The target was a bacterial DUF433 domain-containing protein.

Target sequence: MTKSNPLFSRITIDTKVMLGKPTIRGMRITVEQILKSLSAGISQQDLLDEYPELEAEDFQAVFAYVAALVEEEQVFPIQVSA

Starting antibody Fv, with its heavy chain (HC) and light chain (LC) each numbered sequentially: VH: QVQLQESGPGLVKPSETLSLTCTVSGFLITYAQWHWVRQAPGKGLEWLGVIEDGDITFYNTPFTSRLTISVDTSKNQFSLKLSSVTAADTAVYYCARSLFTSLSHWGQGTLVTVSS VL: EIVLTQSPDFQSVTPKEKVTITCRASQSVGKHLHWYQQKPDQSPKLLIKHASRLESGIPSRFSGSGSGTDFTLTINSLEAEDAATYYCQQDKSPIWTFGQGTKLEIK

Here is the predicted structure of the unmutated complex.
Amino acid sequence: MTKSNPLFSRITIDTKVMLGKPTIRGMRITVEQILKSLSAGISQQDLLDEYPELEAEDFQAVFAYVAALVEEEQVFPIQVSA
Amino acid sequence: QVQLQESGPGLVKPSETLSLTCTVSGFLITYAQWHWVRQAPGKGLEWLGVIEDGDITFYNTPFTSRLTISVDTSKNQFSLKLSSVTAADTAVYYCARSLFTSLSHWGQGTLVTVSS
Amino acid sequence: EIVLTQSPDFQSVTPKEKVTITCRASQSVGKHLHWYQQKPDQSPKLLIKHASRLESGIPSRFSGSGSGTDFTLTINSLEAEDAATYYCQQDKSPIWTFGQGTKLEIK
């Protein structure tokens, strides 16, 4: 993660929160939960209505975070090394 | 249409394990949070616990040593096991779904009686 | 543990009256407070989420208000079908809790 993108500051990793999965601003909401909900057809507006602390920029942060992961995966394949 | 249905034995002997299954239709179980709630006869609702993301669990404090919630993604089901039951565990057991904060979908409930 | 205390435990009500039920949290839950209706021999039904947001399909005579520790469910013109037990629930804590319930009966 680069520190130059202010959206990435919204993505938090803490081993004591949600088993260290990426979360939104320290809340008990994971990036995975957001993406799974959207893929199941639940709209961004519905999610904003479901959790009052979420902000529209949190979704931008989720997308930017995942875009970075997908780009890195294609450029730096997972290596099985000794 | 999301539908939840509890199944399992209605009678369990004291000291044994209460085991229930919730079958989910109309929604993949991998996409939400799945809860168990119970209600003793004539009493209020008691939240037991949740399984999130297929593997993260939170259990209500009195049940942390006796309760297991698990998911079977191949059957689109989640389950409850409550060990060492007593008469105090007699209740209607509900499965329910949340999208983060509230229980929008509920099963019909199943009565489990703990009796010698 | 966040304890939710409802008032009253029981209320006998007349149709067309305005009915108010309260829920008090032992510590702040912000807007993480939801209301359910349970009719006899039925599963609970979500009425209001996030203190004040009416769930789809719920009649407009139901409303909710409050934030922090003090919350209110209001039924503006009670109908006979509203005879039920009402529960508040919080999700601010990873350990969710319900209030003890408020039973409404028709006089």
């Amino acid at each position: 993660m680069t520190k130059s993108n202010p959206l990435f500051s919204r993505i938090t990793i803490d081993t004591k929160v949600m088993l260290g999965k990426p979360t939104i601003r320290g809340m008990r909401i994971t990036v995975e939960q957001i993406l799974k909900s959207l893929s199941a057809g639940i709209s961004q507006q519905d999610l904003l209505d479901e959790y009052p602390e979420l902000e529209a920029e949190d979704f931008q942060a989720v997308f930017a975070y995942v875009a970075a992961l997908v780009e890195e995966e294609q450029v730096f394949p997972i290596q099985v090394s000794a | 249409q999301v539908q939840l249905q509890e199944s399992g034995p209605g009678l369990v002997k004291p000291s044994e394990t209460l085991s229930l299954t919730c079958t989910v239709s109309g929604f993949l179980i991998t996409y939400a949070q799945w809860h168990w709630v119970r209600q003793a006869p004539g009493k209020g609702l008691e939240w037991l616990g949740v399984i999130e993301d297929g593997d993260i669990t939170f259990y209500n404090t009195p049940f942390t040593s006796r309760l297991t919630i698990s998911v079977d993604t191949s059957k689109n089901q989640f389950s409850l096991k409550l060990s060492s039951v007593t008469a105090a565990d007699t209740a209607v057991y509900y499965c329910a779904r949340s999208l983060f904060t509230s229980l929008s979908h509920w099963g019909q409930g199943t009565l489990v009686t703990v009796s010698s | 543990e966040i304890v939710l205390t409802q008032s009253p435990d029981f209320q006998s009500v007349t149709p067309k009256e305005k009915v108010t039920i309260t829920c008090r949290a032992s510590q702040s839950v912000g807007k993480h407070l939801h209301w359910y209706q349970q009719k006899p021999d039925q599963s609970p039904k979500l009425l209001i989420k996030h203190a004040s947001r009416l769930e789809s399909g719920i009649p407009s005579r139901f409303s909710g208000s409050g934030s922090g520790t003090d919350f209110t469910l209001t039924i503006n013109s009670l109908e006979a079908e509203d005879a039920a037990t009402y529960y508040c629930q919080q999700d601010k804590s990873p350990i969710w809790t319900f209030g003890q319930g408020t039973k409404l009966e028709i006089k």

All structures and effects on binding described here were computed, and none was tested by experiment.

Round 1 put arginine in place of HC Asp53, a CDR-H2 residue that formed a salt bridge with target Lys21, hydrogen-bonded to Thr30, rested against Gln33 and lay near the like-charged Glu32. In essence, the mutation left predicted binding as it was. Arginine kept only the contact with target Gln33, so relief from charge repulsion may have been offset by the lost polar bonds. The starting design remained the reference, the best design so far and the basis for the next mutation.

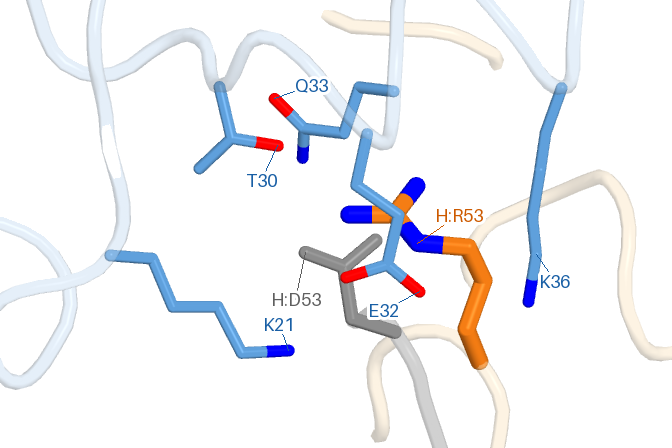
Arginine (orange) in place of HC Asp53 (gray), with target Lys21, Thr30, Glu32 and Gln33 in blue. Here and below, any dashes link polar atoms that lie close in one sampled model; the description keeps to bonds found in a majority of the models.

Round 2 tried glutamate in place of HC Asp55, which also formed a salt bridge with target Lys21. The modeled complex seemed just as tightly bound, and the reference stood. Glutamate made the same bridge, probably because the flexible lysine could accommodate a longer partner.

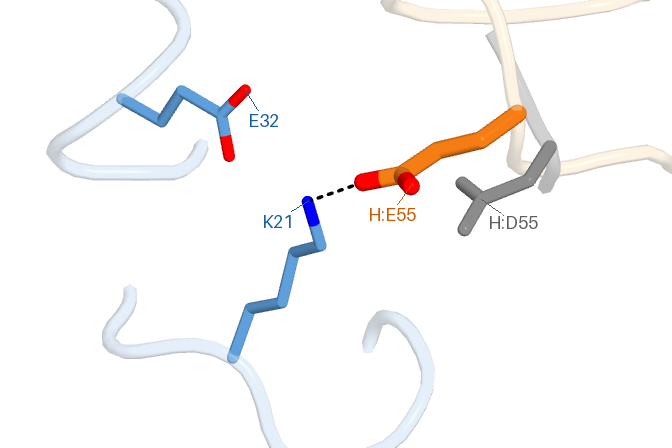
Glutamate in place of HC Asp55, with target Lys21 and Glu32.

Round 3 returned to that salt bridge with tyrosine in place of HC Asp55. This variant matched the reference in predicted affinity and was not adopted. Tyrosine lay against target Lys21 and hydrogen-bonded to it, while HC Asp53 lost its own bridge to the lysine. The new contacts apparently made up for the ionic ones.

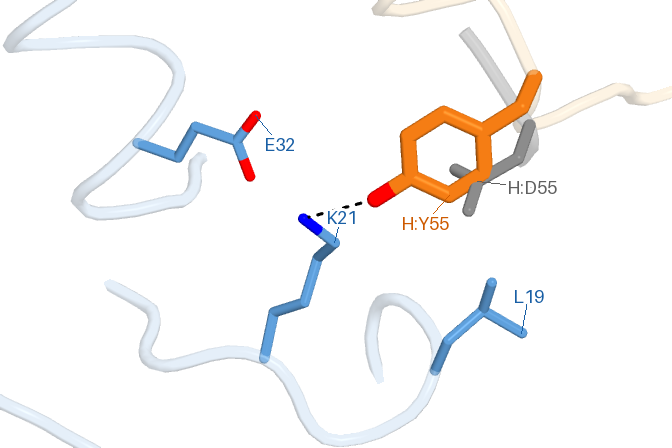
Tyrosine in place of HC Asp55, with target Leu19, Lys21 and Glu32.

Round 4 put valine in place of HC Ile56, which packed against Met18, Leu19 and Lys21 in a target loop. The binder was predicted to grip the target about as well, and isoleucine stayed. Valine no longer reached target Lys21 but still covered Met18 and Leu19, suggesting that these hydrophobic contacts were the more useful ones. The LC Lys92 backbone also gained a hydrogen bond to target Arg28.

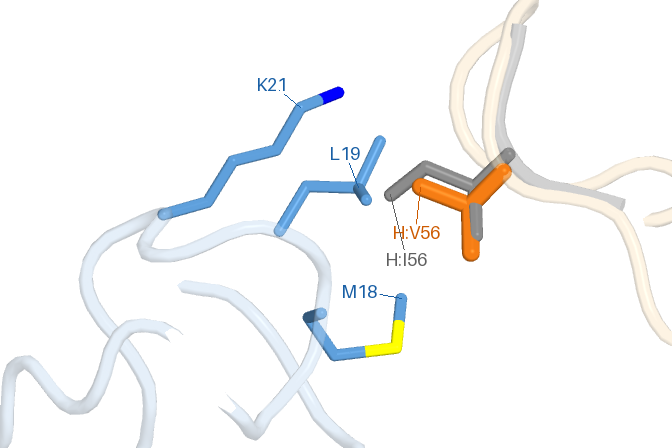
Valine in place of HC Ile56, with target Met18, Leu19 and Lys21.

Round 5 moved to CDR-H3, with arginine in place of HC Leu99, which leaned on target Ile42. In the model, the mutation appeared to leave the binder worse at binding, and it was dropped. Arginine could not be placed reliably, so its contacts were unknown, although a charged group would plausibly be a poor partner for isoleucine.

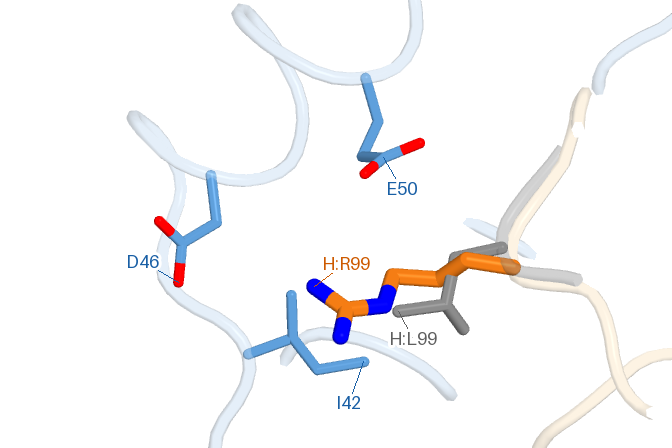
Arginine in place of HC Leu99, with target Ile42, Asp46 and Glu50.

Round 6 tried aspartate in place of HC Leu99, at the same contact with target Ile42. The prediction was strongly unfavorable, and leucine was retained. Again the modeled pose was uncertain. Aspartate probably sacrificed hydrophobic packing, and its charge may also have been unwelcome near target Asp46 and Glu50.

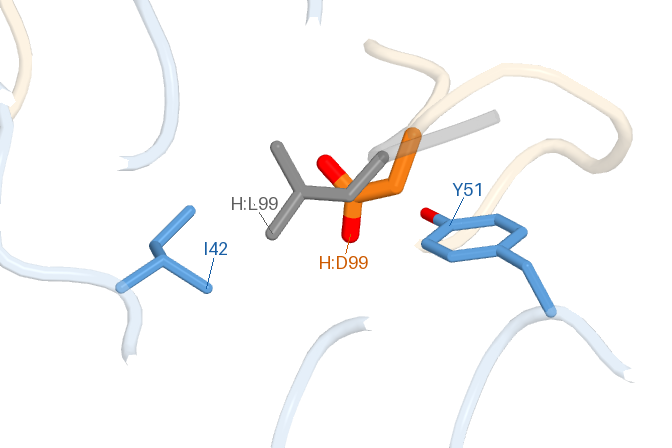
Aspartate in place of HC Leu99, with target Ile42 and Tyr51.

Round 7 put serine in place of HC Phe100, whose ring sat among target Ile29, Gln33, Leu47 and Tyr51. What this did was sharply reduce predicted binding, so the reference was unchanged. No dependable pose emerged, but a small polar side chain seemed unlikely to fill the largely hydrophobic space left by the ring.

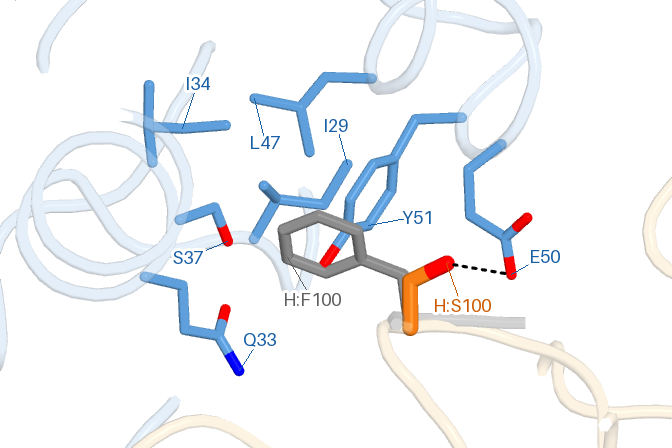
Serine in place of HC Phe100, with target Ile29, Gln33, Leu47 and Tyr51.

Round 8 introduced isoleucine in place of HC Glu52, a CDR-H2 residue hydrogen-bonded to target Gln33. The modeled complex seemed more tightly bound, and this variant became the reference. Isoleucine packed against both Met18 and Gln33 of the target. Covering the methionine, without the cost of stripping water from a carboxylate, probably outweighed the lost hydrogen bond. Elsewhere, the LC Lys92 backbone bonded to target Arg28, HC Asp53 lost contact with target Gln33, and LC Arg53 lost its bond to the backbone of target Asp49.

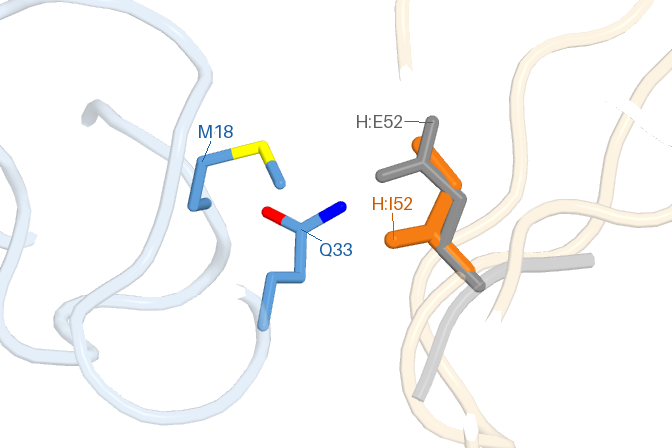
Isoleucine in place of HC Glu52, with target Met18 and Gln33.

Round 9 put glycine in place of HC Asp53, which still bonded to target Lys21 and Thr30 and now pressed against Glu32. The variant gained predicted affinity and became the reference, carrying HC Ile52 with it. Glycine made no stable contact with the target, so the benefit probably came from removing a carboxylate crowded against another. Arginine had removed it too, but may have brought costs of its own through its bulk and its positive charge near target Lys21.

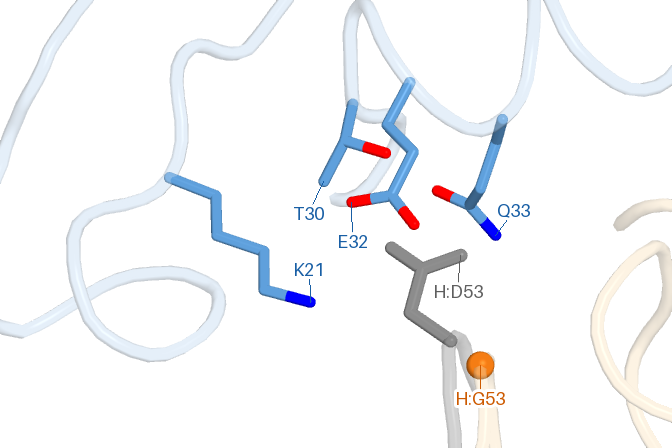
Glycine in place of HC Asp53, with target Lys21, Thr30, Glu32 and Gln33.

Round 10 tried tryptophan in place of LC His32, a CDR-L1 residue that touched target Tyr51 and Glu53 and hydrogen-bonded to the latter. This binder was predicted to grip the target less well and was set aside. Tryptophan preserved those interactions and also reached target Pro52, so the contacts did not explain the loss.

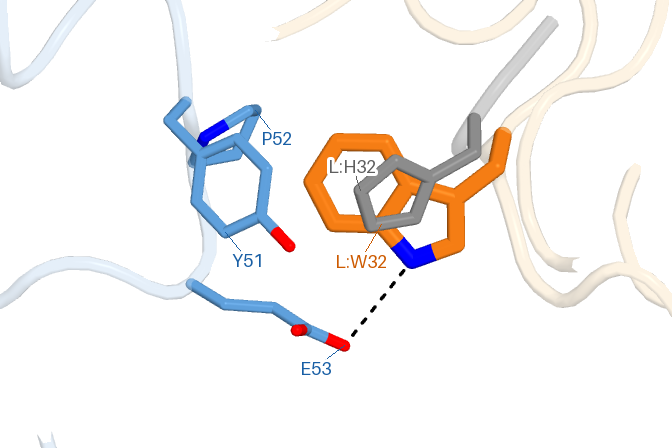
Tryptophan in place of LC His32, with target Tyr51, Pro52 and Glu53.

Round 11 put lysine in place of LC Asp91, a CDR-L3 residue whose backbone hydrogen-bonded to target Arg28. In the model, the binder appeared far worse at binding, and aspartate stayed. Lysine found no lasting target contact, while HC Leu99 lost its packing against target Glu50, and HC Phe100 against target Gln33. Reversing the charge may have repelled target Arg28 and disturbed the neighboring CDR-H3.

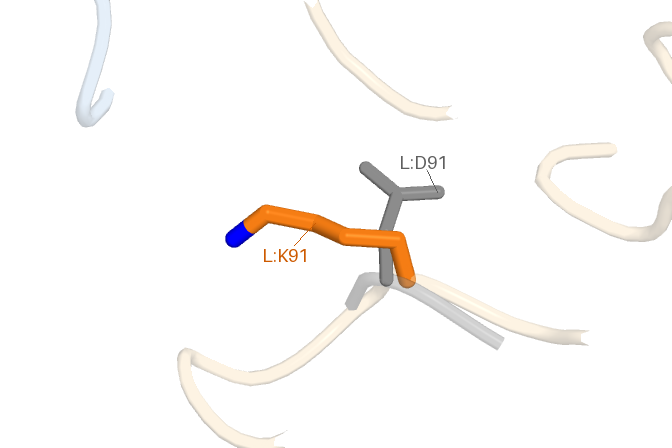
Lysine in place of LC Asp91, with no target residue near enough to be drawn.

Round 12 introduced isoleucine in place of LC His50 in CDR-L2. The histidine hydrogen-bonded to the target backbone at Asp49 and Glu50 and lay against Glu50 and Pro52. The predicted effect was about neutral, and the reference stood. Isoleucine kept the packing without the hydrogen bonds, suggesting that they contributed little net stability. Contacts also lapsed between HC Phe27 and target Ile42, HC Leu99 and target Glu50, and LC Asp91 and target Arg28, which implied that losing the last two could not alone account for round 11.

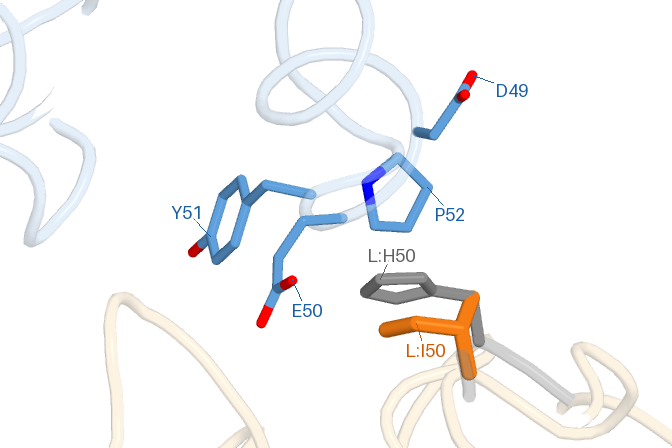
Isoleucine in place of LC His50, with target Asp49, Glu50 and Pro52.

Round 13 put arginine in place of HC Tyr31, a CDR-H1 residue that rested on target Lys36 in the reference. Its effect was to weaken predicted binding greatly, and it was discarded. Arginine touched target Lys36 and Ala40, but the HC Thr30 backbone lost its hydrogen bond to that lysine. Bringing two positive charges together was the likely penalty.

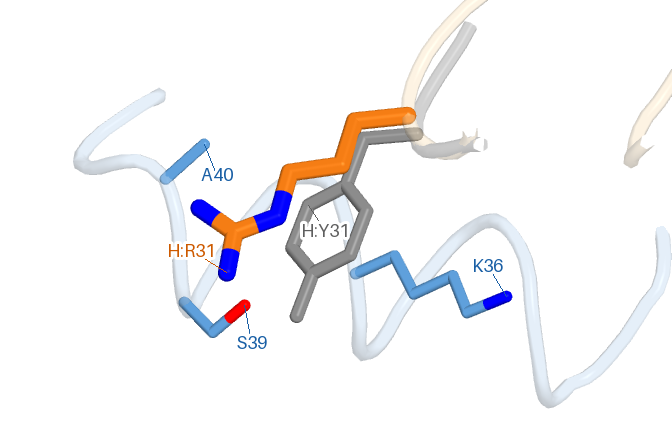
Arginine in place of HC Tyr31, with target Lys36, Ser39 and Ala40.

Round 14 repeated serine in place of HC Phe100, now in a reference where the ring touched target Glu50 as well as Ile29, Gln33, Leu47 and Tyr51. The modeled complex seemed much more loosely bound, and phenylalanine was kept. Serine offered only a hydrogen bond from its backbone to target Glu50. The changes in CDR-H2 had evidently not eased the dependence on the ring's packing.

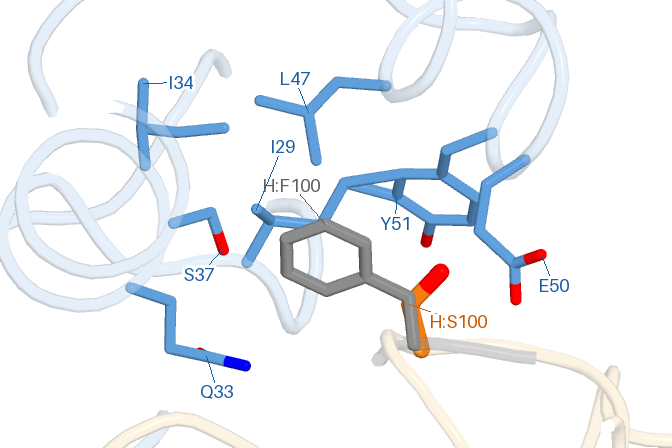
Serine in place of HC Phe100, with target Ile29, Gln33, Leu47, Glu50 and Tyr51.

Round 15 tried threonine in place of HC Ile52, which lay against target Met18. The variant lost predicted affinity and was not carried forward. Threonine only grazed target Met18 and Gln33. It is branched like isoleucine but smaller and more polar, so the result supported the inference that this position rewarded nonpolar contact with the methionine.

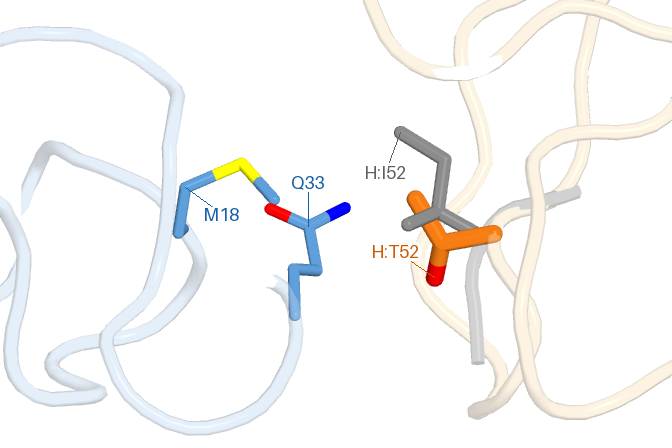
Threonine in place of HC Ile52, with target Met18 and Gln33.

Round 16 put glycine in place of HC Tyr31, removing the ring that rested on target Lys36. This binder was predicted to grip the target better and became the reference. The glycine backbone hydrogen-bonded to target Ser37, HC Phe100 reached target Ile34, and HC Ser102 bonded to target Glu50. Removing the side chain may have let the binder settle closer to the target helix. The bond from HC Thr30 to target Lys36 disappeared, as it had with arginine, so charge and bulk were the likelier causes of that earlier loss.

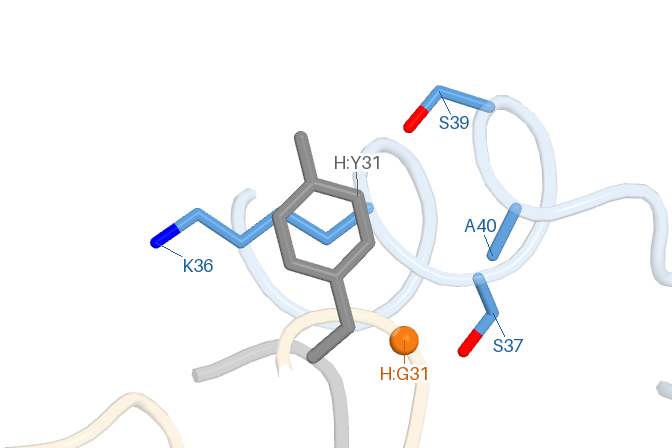
Glycine in place of HC Tyr31, with target Lys36, Ser37 and Ala40.

Round 17 introduced lysine in place of HC Leu99, which now contacted target Ile42 and Glu50. In the model, the mutation appeared to leave the binder far worse at binding, and leucine stayed. Lysine touched the same residues, so the contacts alone gave no explanation. It formed no salt bridge with the glutamate, however, and a partly buried, unpaired charge could account for the losses with lysine, arginine and aspartate alike.

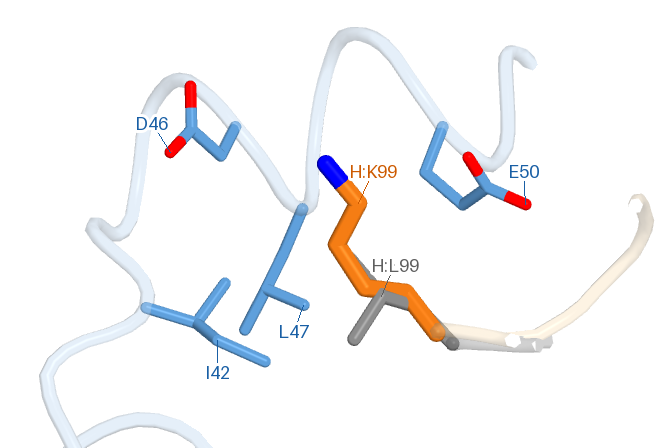
Lysine in place of HC Leu99, with target Ile42, Asp46, Leu47 and Glu50.

Round 18 put lysine in place of LC Arg53, a CDR-L2 residue hydrogen-bonded to the backbone of target Asp49. The prediction showed essentially no effect, and the reference was retained. Lysine formed a salt bridge with that aspartate, but target Glu50 lost its packing with HC Phe100 and hydrogen bonds from HC Thr101 and HC Ser102. The gain and the losses may have canceled.

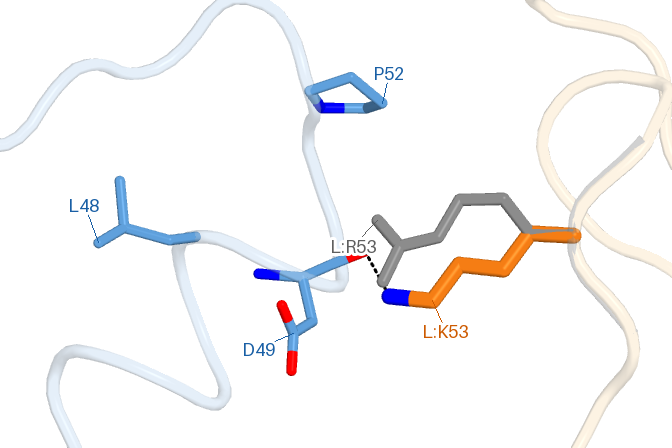
Lysine in place of LC Arg53, with target Leu48, Asp49 and Pro52.

The best design of the series was therefore the reference from round 16, which was predicted to bind far better than the start and had a confidently modeled interface. It carried glycine in place of HC Tyr31, isoleucine in place of HC Glu52 and glycine in place of HC Asp53.

Its sequence was: VH: QVQLQESGPGLVKPSETLSLTCTVSGFLITGAQWHWVRQAPGKGLEWLGVIIGGDITFYNTPFTSRLTISVDTSKNQFSLKLSSVTAADTAVYYCARSLFTSLSHWGQGTLVTVSS VL: EIVLTQSPDFQSVTPKEKVTITCRASQSVGKHLHWYQQKPDQSPKLLIKHASRLESGIPSRFSGSGSGTDFTLTINSLEAEDAATYYCQQDKSPIWTFGQGTKLEIK

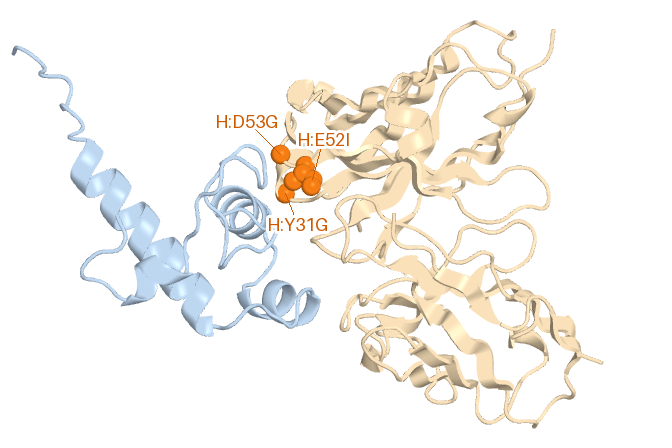
The whole final complex, with the target in pale blue, the binder in pale orange and the side chains that differ from the start as orange spheres.

Against this target, the predictions favored a hydrophobic center in CDR-H3: a large nonpolar ring at HC position 100, among target Ile29, Ile34, Leu47 and Tyr51, and an uncharged, leucine-like side chain at HC position 99, against target Ile42. They also favored nonpolar cover for target Met18 and Leu19, with isoleucine at HC position 52 and either isoleucine or valine at HC position 56. Along the target helix bearing Glu32, Lys36 and Ser37, glycine was the best residue tried at HC positions 31 and 53.

Around that center, the models preferred histidine to tryptophan at LC position 32 and aspartate to lysine at LC position 91. They were more permissive elsewhere, accepting an acid or tyrosine at HC position 55, histidine or isoleucine at LC position 50, and arginine or lysine at LC position 53. The features predicted to be worth avoiding were a charge of either sign at HC position 99, a small polar residue at HC position 52 or 100, and like charges facing target Arg28, Glu32 or Lys36.